Target, ribonuclease VapC from Spirosoma (possibly a single domain): MTNPSGLFVDTNALIRLLEGDELVITLLSDRLVYASVITEMEMQCKANQPTEERKLIKSLLNDCIIIELTPQVKLEAIKIRRTTRMKLMDSIVAASARFHGLPIVTGDNAFERVAHLDLILLPPR

Starting design, a 74-residue minibinder: QEEEEETREQPRRARERLRNSPRIYFIVPSSEDDDDDGDFWFRIVIRNGDVTEEVRFNVEEFRDFLDDLLAARQ

The predicted pose of the binder on its target:
Amino acid sequence: MTNPSGLFVDTNALIRLLEGDELVITLLSDRLVYASVITEMEMQCKANQPTEERKLIKSLLNDCIIIELTPQVKLEAIKIRRTTRMKLMDSIVAASARFHGLPIVTGDNAFERVAHLDLILLPPR
Amino acid sequence: QEEEEETREQPRRARERLRNSPRIYFIVPSSEDDDDDGDFWFRIVIRNGDVTEEVRFNVEEFRDFLDDLLAARQ
Repeated sequence: MTNPSGLFVDTNALIRLLEGDELVITLLSDRLVYASVITEMEMQCKANQPTEERKLIKSLLNDCIIIELTPQVKLEAIKIRRTTRMKLMDSIVAASARFHGLPIVTGDNAFERVAHLDLILLPPR
Repeated sequence: QEEEEETREQPRRARERLRNSPRIYFIVPSSEDDDDDGDFWFRIVIRNGDVTEEVRFNVEEFRDFLDDLLAARQ
């Protein structure tokens, strides 16, 4: 037990936070927020992003605890992919949350297929 | 944990399956406007084996529930 409690988010949940979604703001306020290295990369890979937007994204990610793709997370992701048919990137996100015992906040109902993963499923937009 | 999965006799696997089965799904209808105007309402789906239970919360009740959930996961 090495991580303090908090909530894990995927990329779409963080985008909703940046857009001011009241539900996501309420869920994440005054809590530790964790994200996968996959999300860290995805948020920063967009071509033609204005410099001011890139700075805002980097500041947000600096406020997150980033879960790296360690050997343990990698093995967990392989198990999840083999048992659920999830895409590999989604399996890594799910593995990052599940290995560390963190509930995940997401709009993607595909995560329902992951056993032993607590899920906070956001409504559709 | 290994010990949970290695334990095979006590009350034991049946109870652990029941206690370890519940996954909490929070589903919020985006357009549901009931008799209470202006509030966001959350559905919580609690799975315990084959049983599904739904509970409705407003935003503040949901935060309180989530605080309890996170504390219990410690």

The starting design lay against a target helix bearing Leu23, Thr26 and Leu27, a strand bearing Leu119, and loops that included Arg31, Pro103 and Asp118. All structures and binding effects were computed rather than measured, and may be mistaken. Every edit was to the binder, and each variant was built from the current lead, initially the starting design.

## Variant 1

Tyr25→Glu replaced a strand residue resting on target Leu119, and Leu66→Ala a helix residue against target Leu27 and Arg31. Modeling suggested that the pair loosened binding. No reliable pose emerged. Losing nonpolar bulk at both positions may have been responsible, though neither edit was isolated.

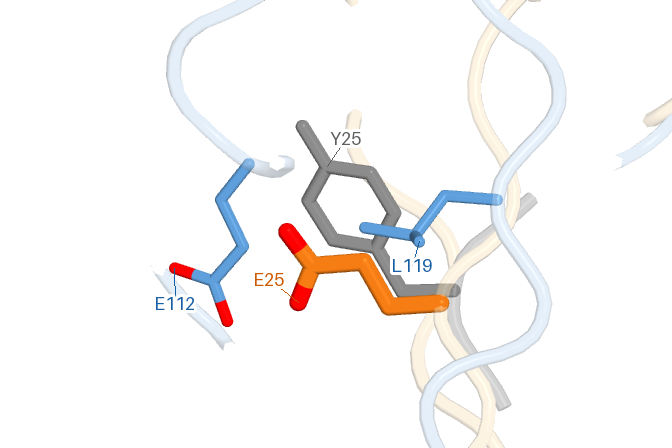
Tyr25→Glu beside target Glu112 and Leu119, with the old side chain gray, the new one orange and target residues blue. Only one of the repeated predictions is pictured each time, with dashes for its possible hydrogen bonds; the text counts only contacts that most of the models share.

## Variant 2

Phe62→Thr and Leu66→Asn altered helix residues that both touched target Leu27, with Leu66 also reaching Arg31. Predicted binding went down. The binder again could not be placed with confidence. Small polar side chains were probably poor partners for the target leucine.

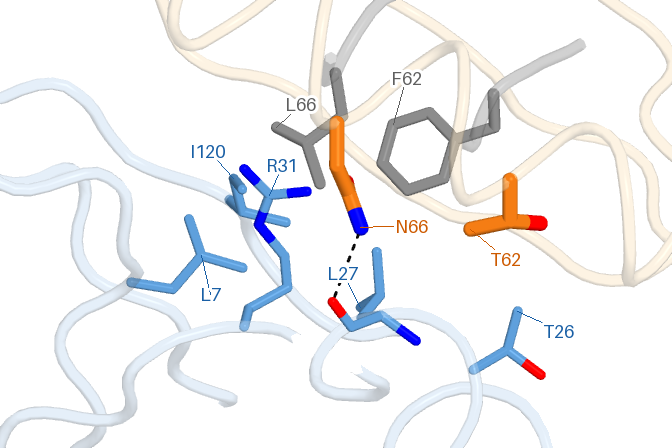
Leu66→Asn and Phe62→Thr near target Leu7, Leu27 and Arg31.

## Variant 3

Val59→Ser changed a helix residue grazing target Thr26, and Arg73→Lys one salt-bridged to target Asp118. Computed binding was on par with the current lead. Ser59 made no lasting contact, and Lys73 only brushed target Gly101 and Asp118, suggesting that the bridge contributed little.

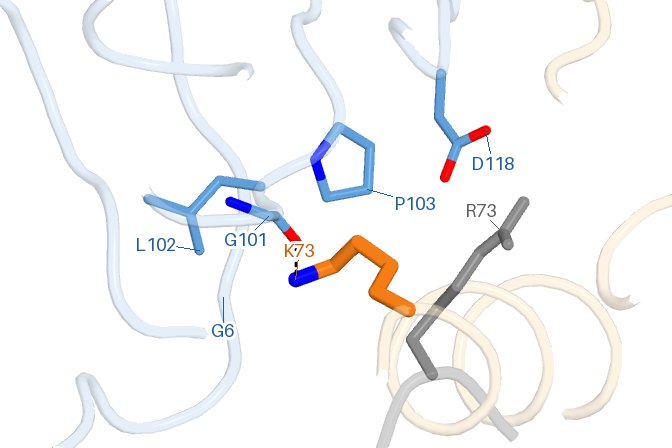
Arg73→Lys near target Gly101, Pro103 and Asp118.

## Variant 4

Arg63→Ser removed a side chain that hydrogen-bonded to the target backbone at Thr26 and Ser29, close to the like-charged Arg31. Arg73→Tyr replaced the partner of target Asp118. The predicted interaction was preserved.

Ser63 hydrogen-bonded to target Arg31, while Tyr73 lay on target Gly101, Pro103 and Asp118, hydrogen-bonding to the last. Binder Arg23 gained backbone bonds to target Asp118 and Leu119, and binder Tyr25 left Leu119. Gains and losses may have balanced.

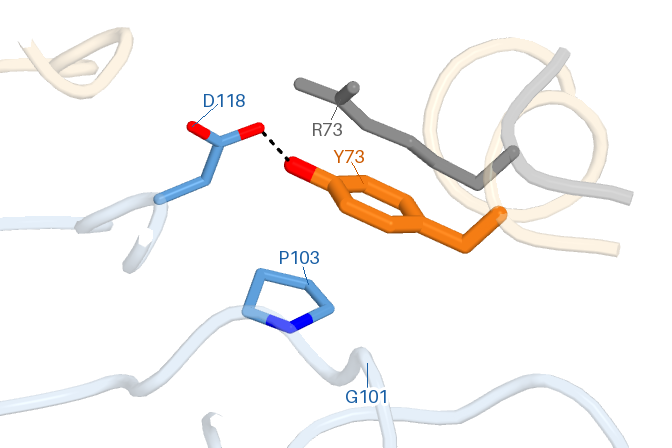
Arg73→Tyr beside target Gly101, Pro103 and Asp118.

## Variant 5

Arg23→Met changed a loop residue skimming target Leu117 and Asp118, and Arg73→Val removed the side chain bridging to Asp118. The predicted effect on binding had no clear direction. The pose was unreliable, however, leaving this result doubtful and unexplained by contacts.

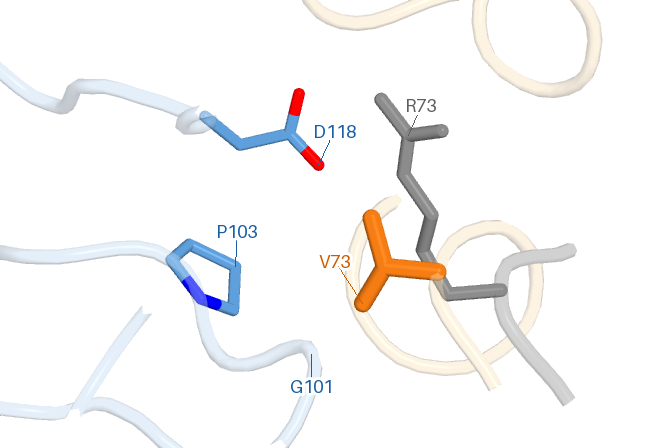
Arg73→Val near target Gly101, Pro103 and Asp118.

## Variant 6

Val28→Thr altered a strand residue grazing target Pro123, Arg63→Lys the residue bonded to target Thr26 and Ser29, and Gln74→Phe a terminus without steady contact. The model suggested no change in binding.

The pose shifted. Thr28 brushed target Pro123 and Pro124, the Lys63 backbone bonded to target Arg31, and Phe74 met target Ser5. Binder Arg23 engaged target Leu117 and Leu119, and binder Ile24 reached target Ile120, but Tyr25 lost its Leu119 packing. The rearrangement apparently offered no net advantage.

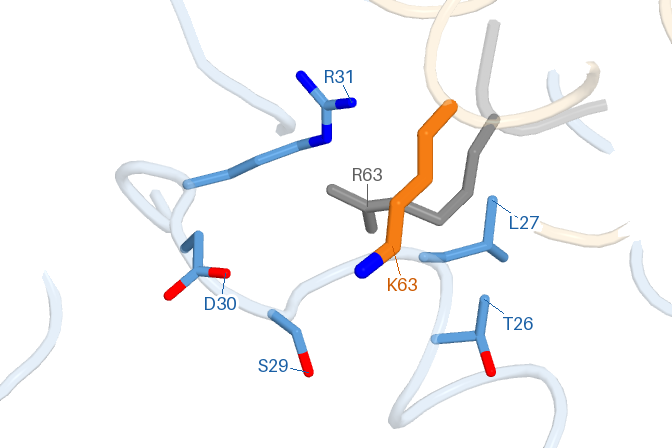
Arg63→Lys near target Thr26, Ser29 and Arg31.

## Variant 7

Arg47→Lys changed a strand residue just reaching target Glu112, and Leu70→Val a helix residue against target Gly6, Arg31 and Pro103. Predicted binding stayed put. Lys47 had no steady partner, Val70 touched target Ser5 and Pro103, and binder Tyr25 again left target Leu119. Keeping the proline contact may have sufficed at position 70.

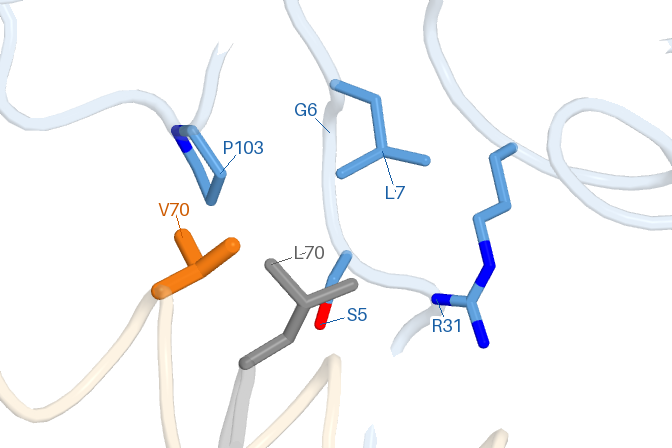
Leu70→Val near target Ser5, Gly6, Arg31 and Pro103.

## Variant 8

Phe42→Trp enlarged a strand residue resting on target Leu23, and Ile44→Val trimmed a neighbor with no steady target contact. Computed binding was far stronger than that of the current lead, and both edits were kept.

Trp42 spanned target Leu23 and Thr26, while Val44 made no lasting contact. Binder Gln74 reached target Ser5, and Tyr25 lost its packing on target Leu119. The broader indole ring plausibly covered the helix better, although a contribution from Val44 could not be excluded.

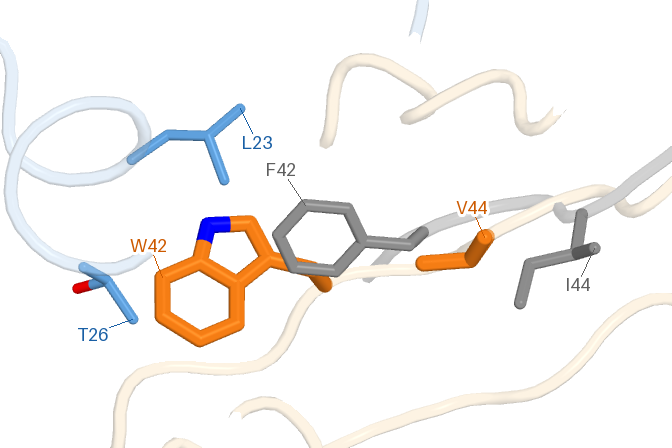
Phe42→Trp and Ile44→Val with target Leu23 and Thr26.

## Variant 9

Arg23→Gly changed a residue whose backbone now bonded to target Asp118 and Leu119, and Leu66→Ile one lying on target Leu27 and Arg31. The predicted interaction was strengthened, and this variant became the lead.

Both positions kept their partners. Binder Leu69 gained target Pro103, while Gln74 left target Ser5. Glycine may have eased backbone pairing, or isoleucine may have fitted more snugly, but the contacts did not settle the cause.

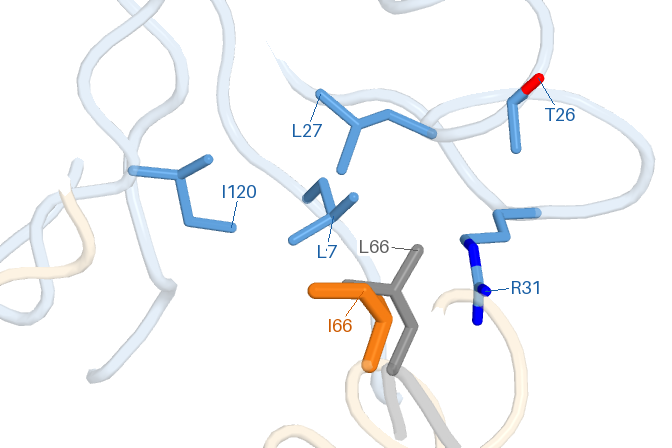
Leu66→Ile near target Leu7, Leu27, Arg31 and Ile120.

## Variant 10

Trp42→Phe shrank the ring covering target Leu23 and Thr26, and Leu70→Ile altered the residue on target Gly6 and Pro103. The direction of predicted binding was downward. Phe42 retained only Leu23, whereas Ile70 kept both partners and added target Ser5. The smaller ring was the likelier cause, consistent with variant 8.

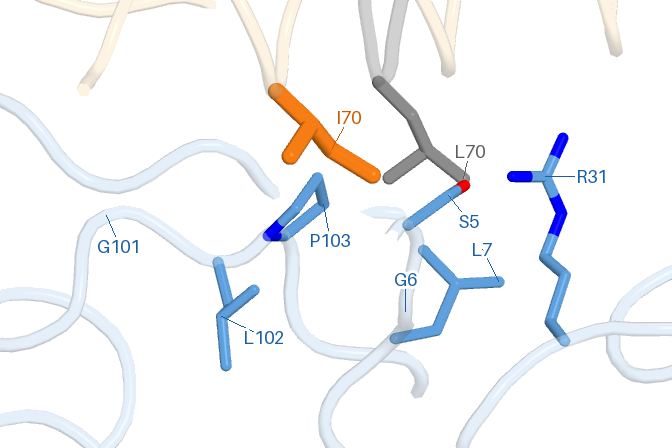
Leu70→Ile near target Ser5, Gly6 and Pro103.

## Variant 11

Gly23→Glu changed the residue backbone-bonded to target Asp118 and Leu119, and Arg47→Thr one that by now formed a salt bridge with target Glu112. Modeling suggested much looser binding.

The pose moved, Glu23 merely grazed Asp118, and Thr47 had no steady partner. Binder Pro22 lost target His116, and binder Ile24 lost Glu112 and Leu119. Adding a negative charge and removing a positive one beside these acidic target residues probably disrupted the pairing.

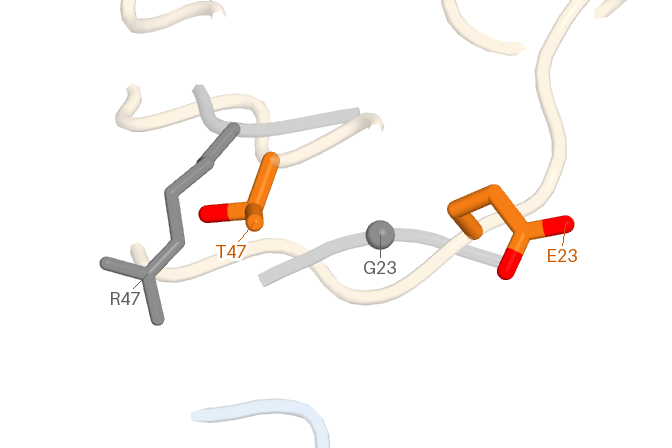
Gly23→Glu and Arg47→Thr, with the old binder laid onto the new pose and no target residue close enough to draw.

## Variant 12

Phe40→Pro changed a loop residue without steady contact, Phe62→Leu a helix residue then touching target Leu23 and Leu27, and Leu69→Ile one on target Pro103. Predicted binding went up, and all three edits were carried forward.

Pro40 rested on target Glu22, Leu62 kept Leu27, and Ile69 only brushed Pro103. Binder Trp42 also reached Glu22, binder Ile27 met target Leu27, and binder Tyr25 hydrogen-bonded to target Asp118. The edits may jointly have seated the binder more closely against the target helix.

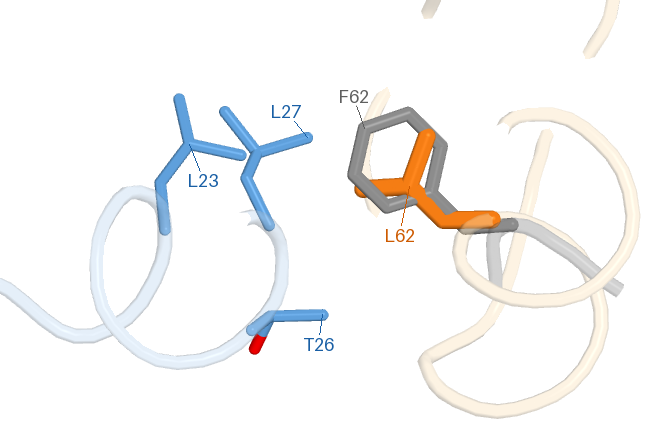
Phe62→Leu near target Leu23, Thr26 and Leu27.

## Variant 13

Ser21→Gly altered a loop and Glu54→Thr a strand, at positions with no steady target contact. Computed binding was stronger than that of the current lead, which this variant replaced. Neither new residue engaged the target, so contacts did not explain the gain. An effect on the binder's own conformation was possible.

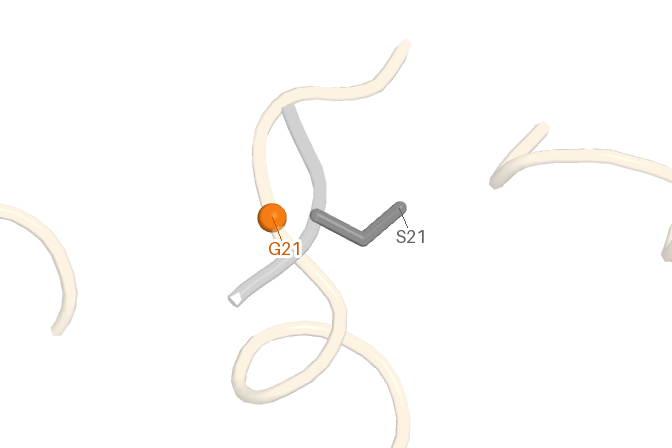
Ser21→Gly, with no target residue close enough to draw.

## Variant 14

Gln1→Asn changed a terminus with no lasting contact, and Ile24→Thr a strand residue on target Glu112 and Leu119. The predicted interaction was maintained. Asn1 stayed unengaged, and Thr24 kept only Leu119. Threonine, β-branched like isoleucine, may have preserved the strand's shape.

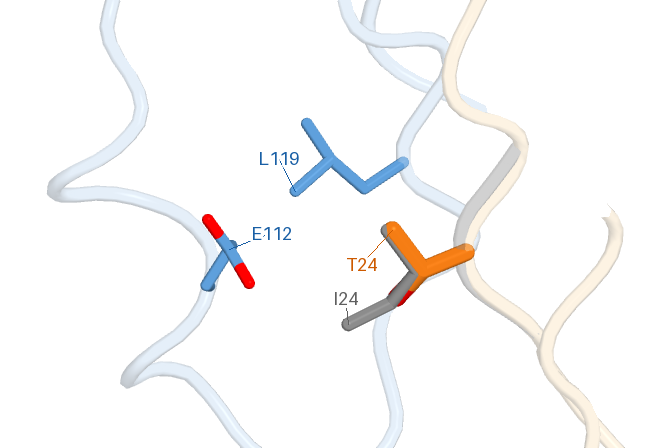
Ile24→Thr beside target Glu112 and Leu119.

## Variant 15

Phe26→Pro replaced a strand residue lying on target Glu112 and Leu121, and Leu70→Ile the residue on target Gly6 and Pro103. The direction of predicted binding was sharply downward. No dependable pose was found. Proline was the likelier cause, since it removed an aromatic ring and a backbone NH, and tends to distort strands.

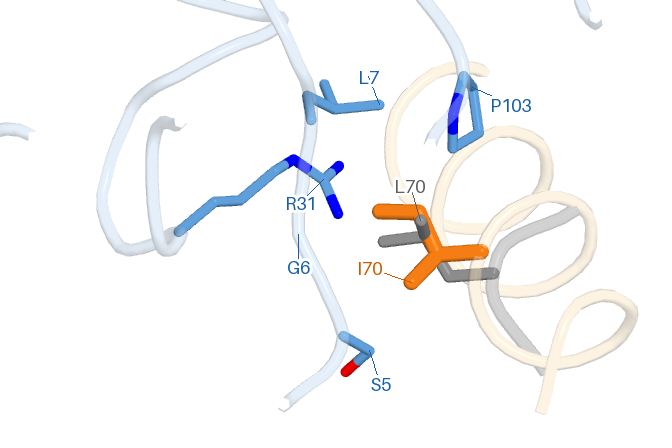
Leu70→Ile near target Gly6, Arg31 and Pro103.

## Variant 16

Ile24→Thr and Leu70→Ile, at the residues touching target Glu112 and Leu119 and target Gly6 and Pro103, respectively, were combined with Val28→Ser, which then lacked steady contact. The model suggested unchanged binding.

Thr24 kept Leu119, Ser28 brushed target Pro123, and Ile70 lay on target Ser5, Gly6, Leu7 and Arg31. Binder Ile27, Trp42 and Gln74 lost contacts with target Pro123, Thr26 and Ser5, respectively, perhaps offset by the new packing. Tolerance of Ile70 here pointed to its companion edits as the main liabilities in variants 10 and 15.

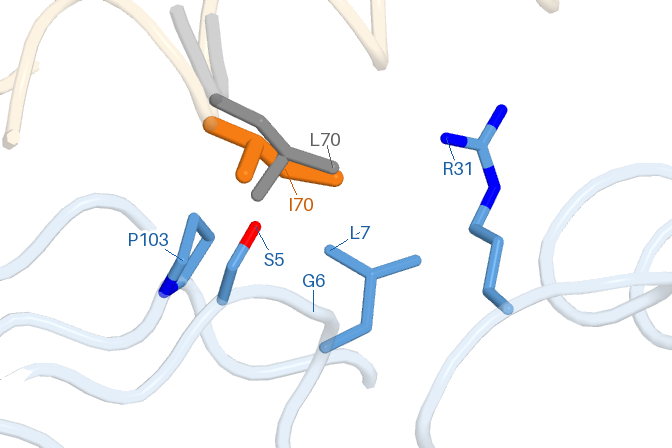
Leu70→Ile near target Ser5, Gly6, Leu7 and Arg31.

## Final design

Variant 13 was the best overall, with a confidently modeled interface and far stronger predicted binding than the start. It carried Ser21→Gly, Arg23→Gly, Phe40→Pro, Phe42→Trp, Ile44→Val, Glu54→Thr, Phe62→Leu, Leu66→Ile and Leu69→Ile.

Final sequence: QEEEEETREQPRRARERLRNGPGIYFIVPSSEDDDDDGDPWWRVVIRNGDVTETVRFNVEELRDFIDDILAARQ

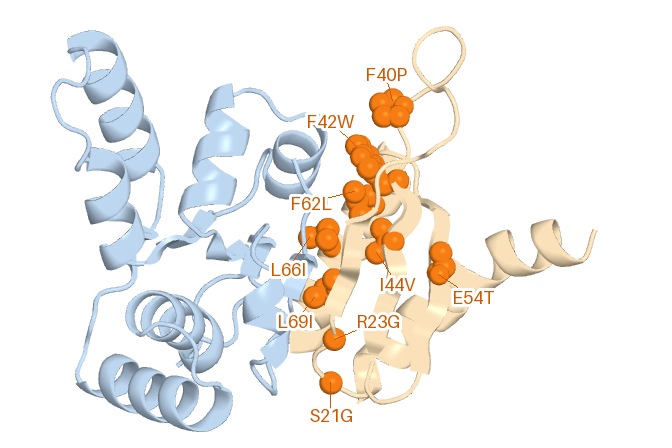
The final complex, with the target pale blue, the binder pale orange and side chains that differ from the start as orange spheres.

## What the predictions favored

The predictions favored a binder strand paired with the target's, through backbone bonds from binder Gly23, Tyr25 and Ile27 to target Leu119 and Leu121. Alongside it, binder Phe26 supplied an aromatic ring against target Leu121, and Arg47 a positive charge for target Glu112.

They also favored nonpolar coverage of the target helix: a broad ring at binder position 42 over Glu22, Leu23 and Thr26, with Pro40 beside it, and aliphatic side chains at binder positions 62 and 66 against Leu27. Binder position 70 accepted leucine, valine or isoleucine, and positions 24, 28, 63 and 73 tolerated substitution.

The changes to avoid, each seen only alongside another edit, were proline at binder position 26, glutamate at 23 or 25, loss of the charge at 47, a smaller ring at 42, and small or polar residues at 62 and 66.